Antibody Fv designs against a putative restriction endonuclease from Actinomycetes

Target (possibly a single domain of the protein): MSAGPVAPAWMHEHVTAEQYDSWSEEQCAGIEIVDGMVVVSPSASKRRNRLARILANALDSAAGREWNADTDFDVRLQDVPLSNRRPDVVVHRADAIDVTPTRPEHVLLVVEAAAPFPVEVDLGAV

Starting Fv, numbered sequentially along each chain: VH: EVKLVESGGGLGQPGGSLRLSCATSGFTFSIWNMNWARQPPGKALEWLGFIRNKNQGETTEYSASVKGRFTISRDNSQGILYLQMNTLRAEDSATYYCARESRRGLDYWGQGTSVTVSS VL: DVLMTQTPLSLPVSLGDQASISCRFSQSDLDSNISRYLEWYLQKSGQSPKLLIYKSSNRFSGVPDRFSGSGSGTDFTLKISRVEAEDLGVYYCFQKLKTPYTFGGGTKLEIK

Co-folded model of the target and the binder:
């Protein structure tokens, strides 16, 4: 996956955690940061977004009170160089840790939905 | 430590002007969107407007209550946010707050500066 | 403008009670992504507002787990599972979905 030719200029620069944290939700849509570099995904389809919501609701119902399932959550792998993912669904600890954004040690499971609909499971909780 | 400090409040007259400042430190001011809000005595918070960061062209948006009368600007080299208040009205009497905007909300606020417009 | 109705306006409690505060959007033609742009703030007497919850349910750093946000569509709720004295003050919902951004009217959490 590469940055598209129409990407804004700021997407070609190394992104720090401070820069990323200062961005709006709109600016973060459809992107992830890998080793300081913006990685742009194709626009999520209505079908993929709907499937992600359906799956998150099912997982949230199944997870009980210890865990929440949400869509479009930041998962911060490291601050320097910045690596920050936005999986389609994140199952994370419900009892909130004082750290924002969510770190891998707070995450039980991540799911990526695609077309076709494969499931990628990552038990990143440490 | 992120810090925001408002100043420039005081007594104004109807039809007059005041300029508020918000001095910032502890973060790279130029990359953050910044907001102004106010709270009349005993009343709810009211959002007034924001100014986008340098890379987004420092464009502004305003609430209907102040649009055309108030102007938000920023000095990125000094890390100062401004609110120019023209054509003051009695209903502009309030405590004025600046706040830093992130994806996670208005995460840091100043302590506020009081503006009283005589009626 | 996006209009929000916050209820109740005043919520008297005893320490240790559960408290529940509602924020309802009156415009049904809004984007279904309201939850991504809804925030909750607490303003204690004589202090600046402080961010509690963003994206309707995400606790900001340092916010105790007795605070939880939930909701969907146009109806959102902030709950406090066991009210402590430090939780007293005025709670505001806030939307960043559409400019102009707007606060709710506030809910005062106070001792009976």
């Amino acid at each position: 996956m590469s940055a598209g030719p129409v990407a804004p200029a700021w997407m070609h620069e190394h992104v720090t955690a401070e820069q990323y944290d200062s961005w709006s939700e709109e600016q973060c849509a459809g992107i992830e940061i890998v080793d300081g570099m913006v990685v742009v995904s194709p626009s999520a389809s209505k079908r993929r977004n709907r499937l992600a919501r359906i799956l998150a609701n099912a997982l949230d119902s199944a997870a009980g009170r210890e865990w929440n399932a949400d869509t479009d959550f930041d998962v911060r792998l490291q601050d320097v160089p910045l690596s920050n993912r936005r999986p389609d669904v994140v199952v994370h600890r419900a009892d909130a840790i004082d750290v924002t954004p969510t770190r891998p040690e707070h995450v039980l499971l991540v799911v990526e939905a695609a077309a076709p609909f494969p499931v990628e499971v990552d038990l990143g909780a440490v | 430590e992120v810090k925001l400090v408002e100043s420039g409040g005081g007594l104004g007259q109807p039809g007059g002007s005041l300029r508020l400042s918000c001095a910032t430190s502890g973060f790279t001011f130029s990359i953050w969107n910044m907001n102004w809000a106010r709270q009349p005595p005993g009343k709810a918070l009211e959002w007034l407007g924001f100014i986008r960061n340098k890379n987004q062209g420092e464009t502004t948006e305003y609430s209907a209550s102040v649009k055309g009368r108030f102007t938000i600007s920023r000095d990125n080299s000094q890390g100062i946010l401004y609110l120019q208040m023209n054509t003051l009205r009695a209903e502009d009497s309030a405590t004025y707050y600046c706040a830093r905007e992130s994806r996670r909300g208005l995460d840091y606020w100043g302590q506020g500066t009081s503006v009283t417009v005589s009626s | 403008d996006v209009l929000m109705t916050q209820t109740p306006l005043s919520l008297p409690v005893s320490l240790g009670d559960q408290a529940s505060i509602s924020c309802r959007f009156s415009q049904s033609d809004l984007d279904s992504n309201i939850s991504r742009y809804l925030e909750w703030y607490l303003q204690k007497s004589g202090q600046s507002p402080k961010l509690l919850i963003y994206k309707s349910s995400n606790r900001f750093s340092g916010v105790p787990d007795r605070f939880s946000g939930s909701g969907s569509g146009t109806d959102f709720t902030l709950k406090i599972s066991r009210v402590e004295a430090e939780d007293l003050g005025v709670y505001y919902c806030f939307q960043k979905l559409k400019t102009p951004y707007t606060f709710g009217g506030g809910t005062k959490l106070e001792i009976k």

All structures and outcomes described here were computed, and none has been verified by experiment.

1. The first step made light L30D/S57H. Light L30, in CDR-L1, had no lasting contact, and light S57, in CDR-L2, only grazed target D70. Predicted affinity rose, and this design became the incumbent. The histidine lay against target N68 and D70, hydrogen bonding to D70 and, through its backbone, to N68. Light N58 also gained a hydrogen bond to target D70. Since light D30 made no stable contact, the histidine's longer polar reach to this strand was the likelier cause, though the substitutions were not tested separately.

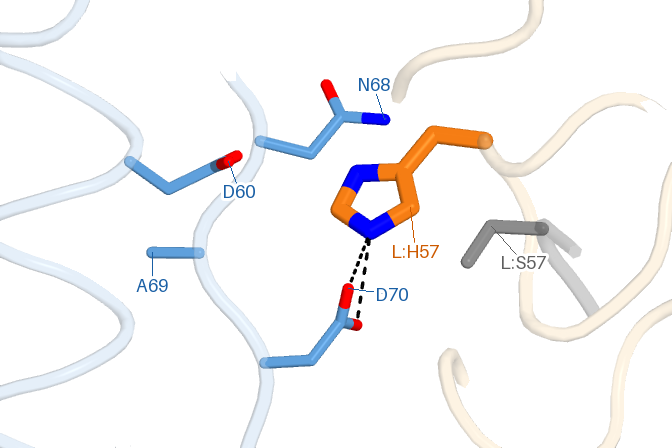
Light S57H beside target D60, N68, A69 and D70, with the old side chain gray, the new one orange and target residues blue. These views use one predicted model apiece and draw its polar contacts as dashes; some don't hold up in repeat predictions, and the text doesn't count them.

2. Heavy I31T changed a CDR-H1 residue that packed against target E18, Q19 and S22 and made a backbone hydrogen bond to S22. The variant ranked lower and was dropped. Threonine kept only a hydrogen bond to target S22, while heavy T28 and W32 lost their hydrogen bonds to target E18. New CDR-H2 contacts with target W10, E26 and Q27 apparently did not make up for the loosened hold on E18.

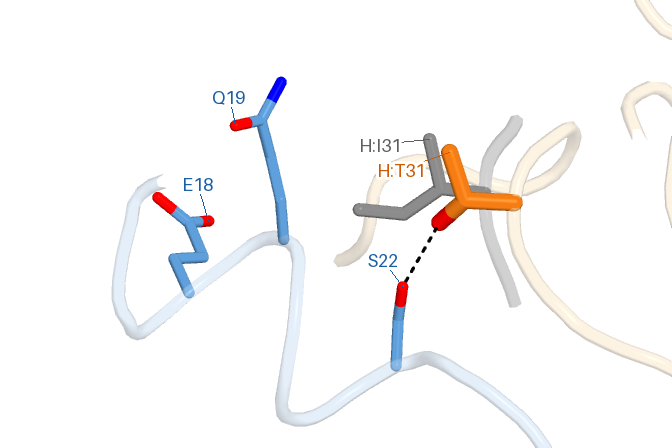
Heavy I31T with target E18, Q19 and S22.

3. Heavy S102L was combined with light F60Y. The serine, in CDR-H3, brushed target D21, and the phenylalanine, in CDR-L2, brushed target T100. Predicted affinity was essentially unchanged, so the incumbent stayed. Leucine remained just as marginal and tyrosine found no regular partner, suggesting that neither side chain contributed much.

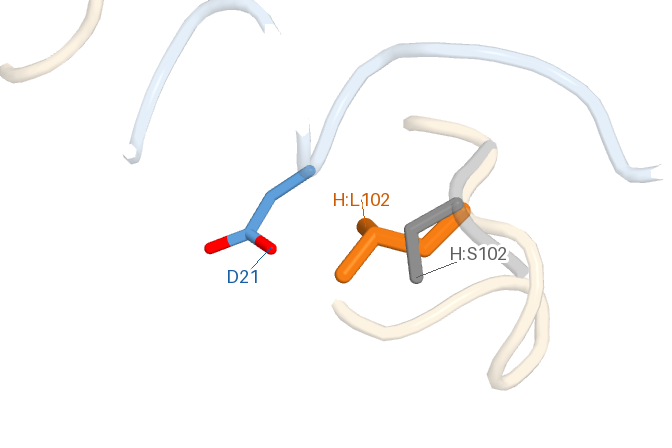
Heavy S102L near target D21.

4. Light K55L/H57F put hydrophobic side chains at two CDR-L2 positions. The lysine had formed a salt bridge with target E25 and packed on target F73, while the histidine had held target N68 and D70. The modelled interface deteriorated, and the pair was discarded. Leucine touched target E25 but could not pair with its charge, and phenylalanine lay against target R53 instead of the strand. Light N58 lost its bond to target D70 too. Stripping polar partners from two carboxylates probably explained the result, although the share of each substitution was unknown.

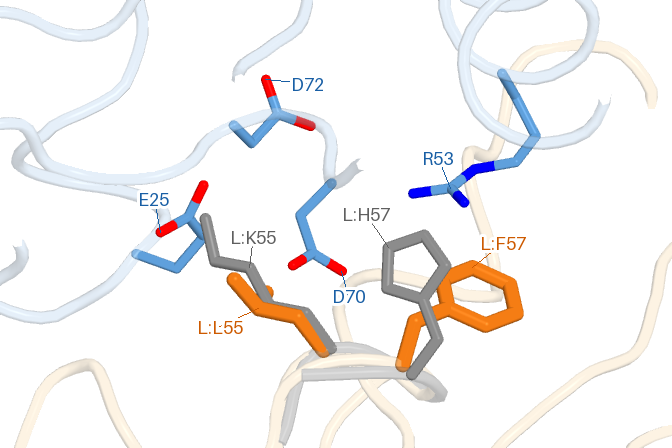
Light K55L/H57F with target E25, R53, D70 and D72, the old binder superimposed on the new pose.

5. Light Y54N replaced a framework tyrosine just before CDR-L2 that made glancing contact with target F73 and T100. This was a poorer predicted binder and was not kept. Asparagine had no consistent contact, and packing was lost between light K55 and target F73, light H57 and target N68, and heavy Q56 and target Q27. The ring may have mattered mainly as support for the neighboring loop.

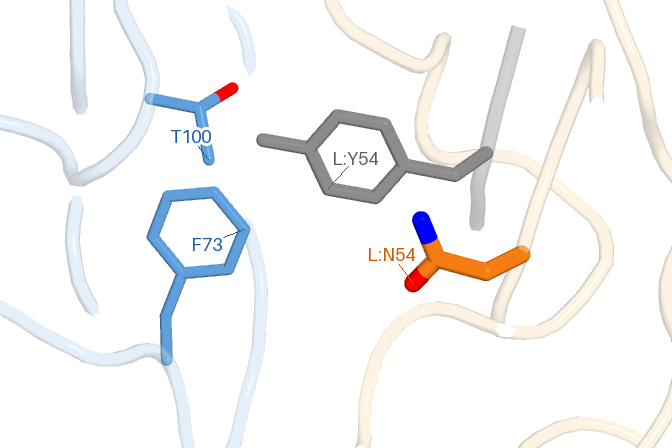
Light Y54N with target F73 and T100.

6. Heavy S102T/R103Y altered CDR-H3, where the serine lay at the margin of target D21. The arginine packed against target Y20, S24, E25 and C28, hydrogen bonded to the backbone of Y20 and W23, and formed salt bridges with D21 and D74. The design was predicted to bind worse, leaving the incumbent in place. Tyrosine filled much the same site and hydrogen bonded to target D74, and threonine bonded to the backbone of target D21. The salt bridges were gone, however, suggesting that this acidic site preferred a positive charge, though an effect of the threonine could not be excluded.

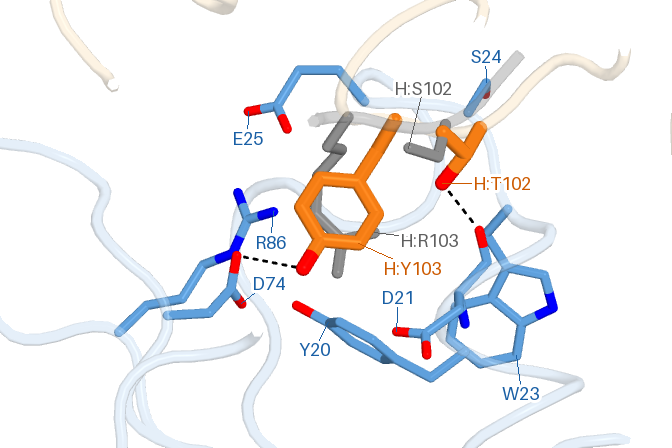
Heavy S102T/R103Y with target Y20, D21, W23, S24, E25, D74 and R86.

7. Light R36K/R59W changed two arginines. Light R36, in CDR-L1, formed salt bridges with target E25 and D72 close to the like-charged target R86, and light R59, in CDR-L2, hydrogen bonded to the backbone of target A94. The design ranked higher and took over as incumbent. Lysine preserved both salt bridges and added packing on target E25, tryptophan settled against target A94 and I97, and light N33 gained a hydrogen bond to target T71. Meanwhile heavy W32 let go of target E18, and heavy R104 lost its salt bridge with target D21. Covering a nonpolar loop patch while keeping the charge pairing plausibly helped, but neither substitution could be credited alone.

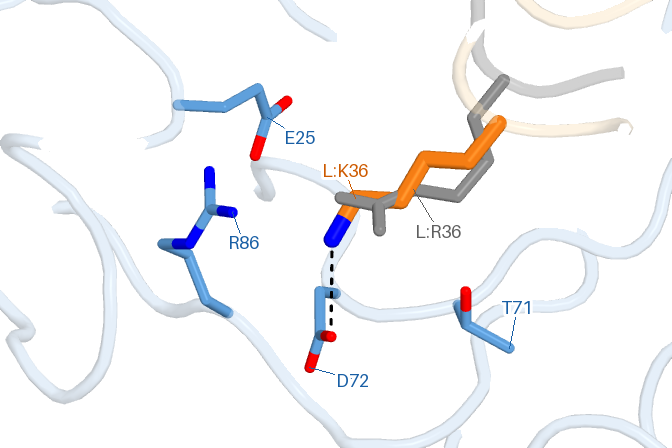
Light R36K with target E25, T71, D72 and R86.

8. Heavy W32F was paired with light N33T. The CDR-H1 tryptophan rested on target D21 and S22, and the CDR-L1 asparagine packed on target R53 and hydrogen bonded to target T71. Predicted affinity fell, and neither was retained. Phenylalanine reached only target S22, threonine merely skimmed target N49, and light K36 lost its salt bridge with target E25. Both replacements seemed too short to maintain the earlier contacts, and either could have caused the decline.

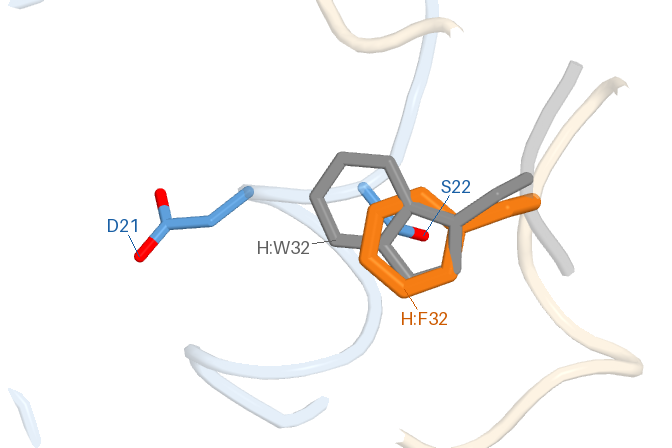
Heavy W32F with target D21 and S22.

9. Light F60V shrank a CDR-L2 residue that by then had no persistent target contact. The variant ranked about level with the incumbent, which was retained. Valine only grazed target I97. Light D65 gained a backbone hydrogen bond to target R65, while light N58 lost its packing on target F73. As in step 3, light position 60 appeared to be peripheral.

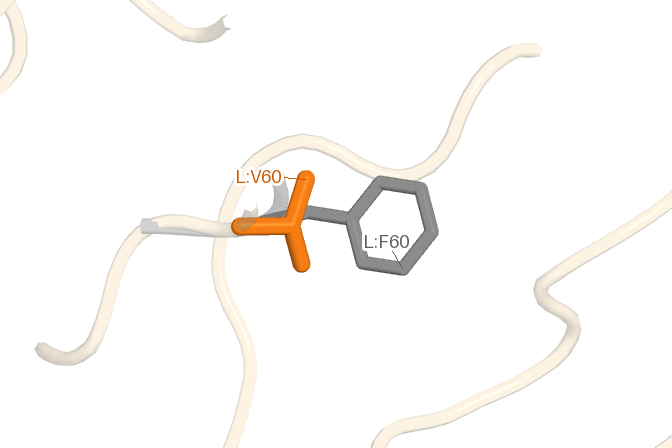
Light F60V, with no target residue close enough to be drawn.

10. Light H57R replaced the histidine, which in this model packed on target N68 and D70 and hydrogen bonded to target D60 and D70. The modelled interface was neither better nor worse, and histidine stayed. Arginine formed salt bridges with both aspartates and hydrogen bonds with target N57, N68 and A69. The richer contacts did not explain the flat result, though the cost of ordering and desolvating a long charged side chain may have offset them.

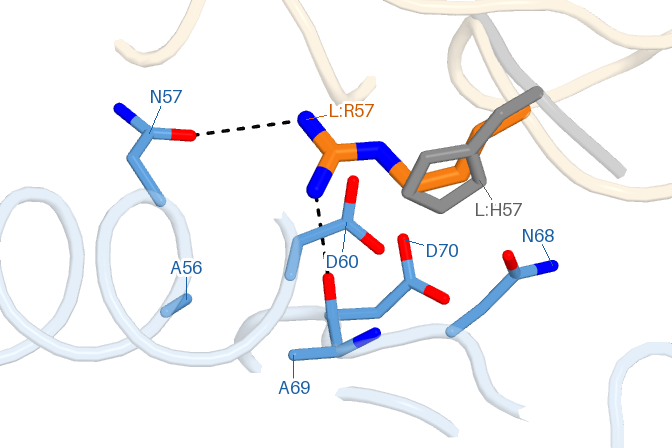
Light H57R with target A56, N57, D60, N68, A69 and D70.

11. Heavy I31T was made again, this time on the incumbent from step 7, where the isoleucine packed on target Q19 and S22 and made a backbone hydrogen bond to S22. The variant was predicted to bind better and became the incumbent. Threonine kept the backbone bond and added a side-chain hydrogen bond to target S22, with no losses elsewhere. The contrast with step 2 probably reflected the background: heavy I31 and W32 had already left target E18, so the hydroxyl could be gained without sacrificing those contacts.

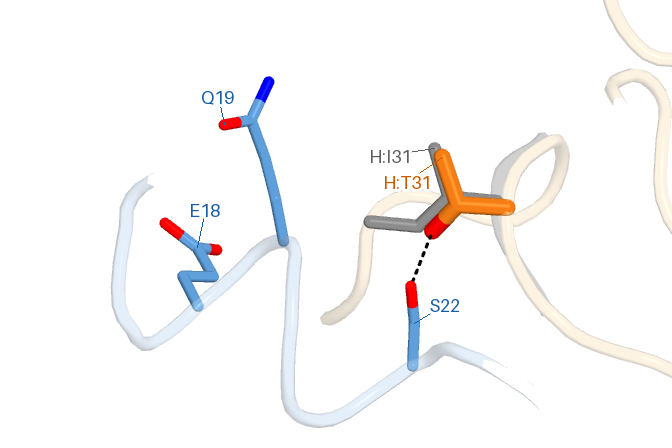
Heavy I31T beside target E18, Q19 and S22.

12. In light H57R/W59Y, the outgoing histidine had bound target N68 and D70, and the tryptophan had covered target A94 and D95. Predicted affinity held about steady, so the pair was not adopted. Arginine stayed on target N68 but exchanged the D70 contacts for a salt bridge with target D60. Tyrosine still packed on target A94, and light D31 gained a salt bridge with target K46. Read alongside step 10, this suggested that either aromatic ring could serve at light position 59.

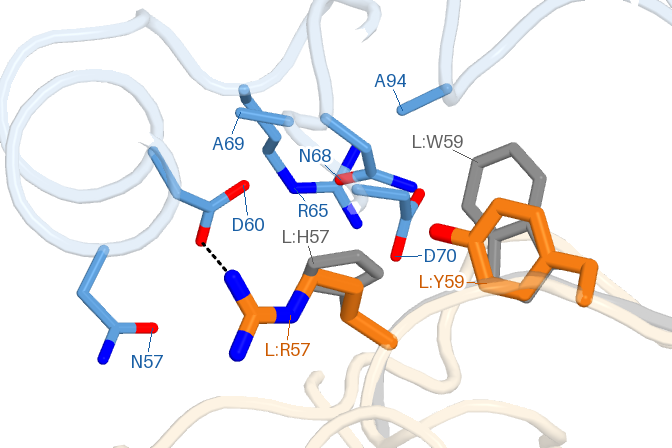
Light H57R/W59Y with target N57, D60, R65, N68, A69, D70 and A94.

13. Heavy R103M substituted an uncharged side chain of similar length for the CDR-H3 arginine. That residue still packed against target Y20, S24, E25 and C28, bonded to the backbone of Y20 and W23, and paired with D74. The variant ranked far lower and was rejected. No reliable binding pose emerged, so its contacts could not be described. Methionine can supply neither the charge nor the side-chain hydrogen bond donors, which probably anchored the complex. The milder decline in step 6 fitted this reading, since tyrosine could still donate a bond to target D74.

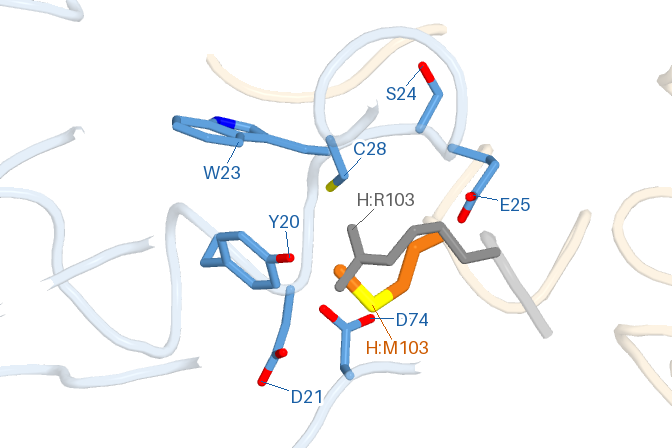
Heavy R103M with target Y20, D21, W23, S24, E25, C28 and D74.

14. Light N58M/W59Y changed adjacent CDR-L2 residues. The asparagine hydrogen bonded to target N68 and D70 and packed on target F73, while the tryptophan lay on target A94 and D95. The result was a poorer predicted binder, and the incumbent stood. Methionine packed on target F73 and H92 without the hydrogen bonds, tyrosine shifted to target I97, and light H57 lost its packing on target D70. Because light W59Y had been tolerated in step 12, losing the amide was the likelier cause, although it was not tested alone.

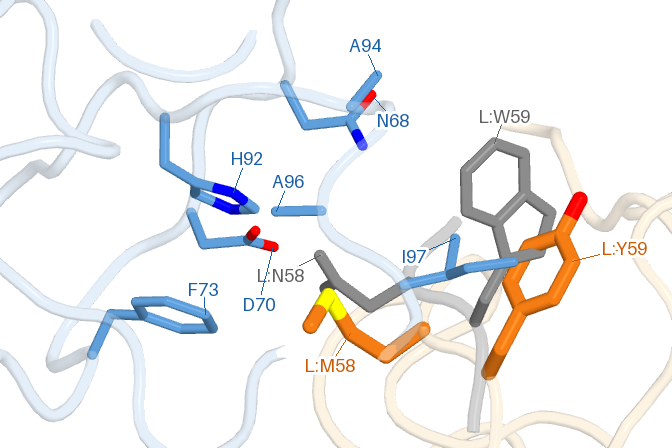
Light N58M/W59Y with target N68, D70, F73, H92, A94, A96 and I97.

The best design was the incumbent from step 11, carrying heavy I31T and light L30D/R36K/S57H/R59W. It was predicted to bind far better than the starting Fv, and its interface was modelled with confidence.

Final Fv: VH: EVKLVESGGGLGQPGGSLRLSCATSGFTFSTWNMNWARQPPGKALEWLGFIRNKNQGETTEYSASVKGRFTISRDNSQGILYLQMNTLRAEDSATYYCARESRRGLDYWGQGTSVTVSS VL: DVLMTQTPLSLPVSLGDQASISCRFSQSDDDSNISKYLEWYLQKSGQSPKLLIYKSHNWFSGVPDRFSGSGSGTDFTLKISRVEAEDLGVYYCFQKLKTPYTFGGGTKLEIK

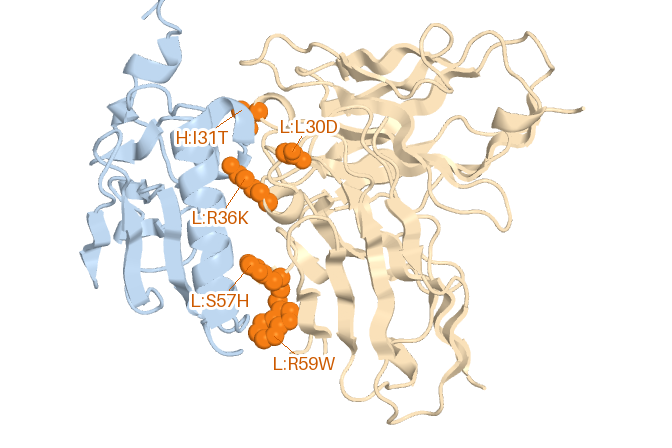
The final complex, with the target pale blue, the binder pale orange and side chains that differ from the start shown as orange spheres.

Overall, the predictions favored positive charges and hydrogen bond donors against this target's acidic surface. The clearest requirement was arginine at heavy 103, pairing with target D74 and bonding to the backbone of Y20 and W23. Lysines at light 36 and 55 met target E25, with light K36 also reaching D72. The strand bearing target N68 and D70 suited histidine or arginine at light 57 and asparagine at light 58. Aromatic rings were favored at light 59 over target A94, at heavy 32 against target D21 and S22, where tryptophan reached further, and at light 54 as a likely support. Light N33 supplied a hydrogen bond to target T71, and threonine at heavy 31 helped only once that loop had loosened from target E18. Heavy 102 and light 60 offered little to gain. The predictions argued against exchanging the charged and polar anchors for hydrophobic side chains, and against shrinking light Y54 or, together, heavy W32 and light N33.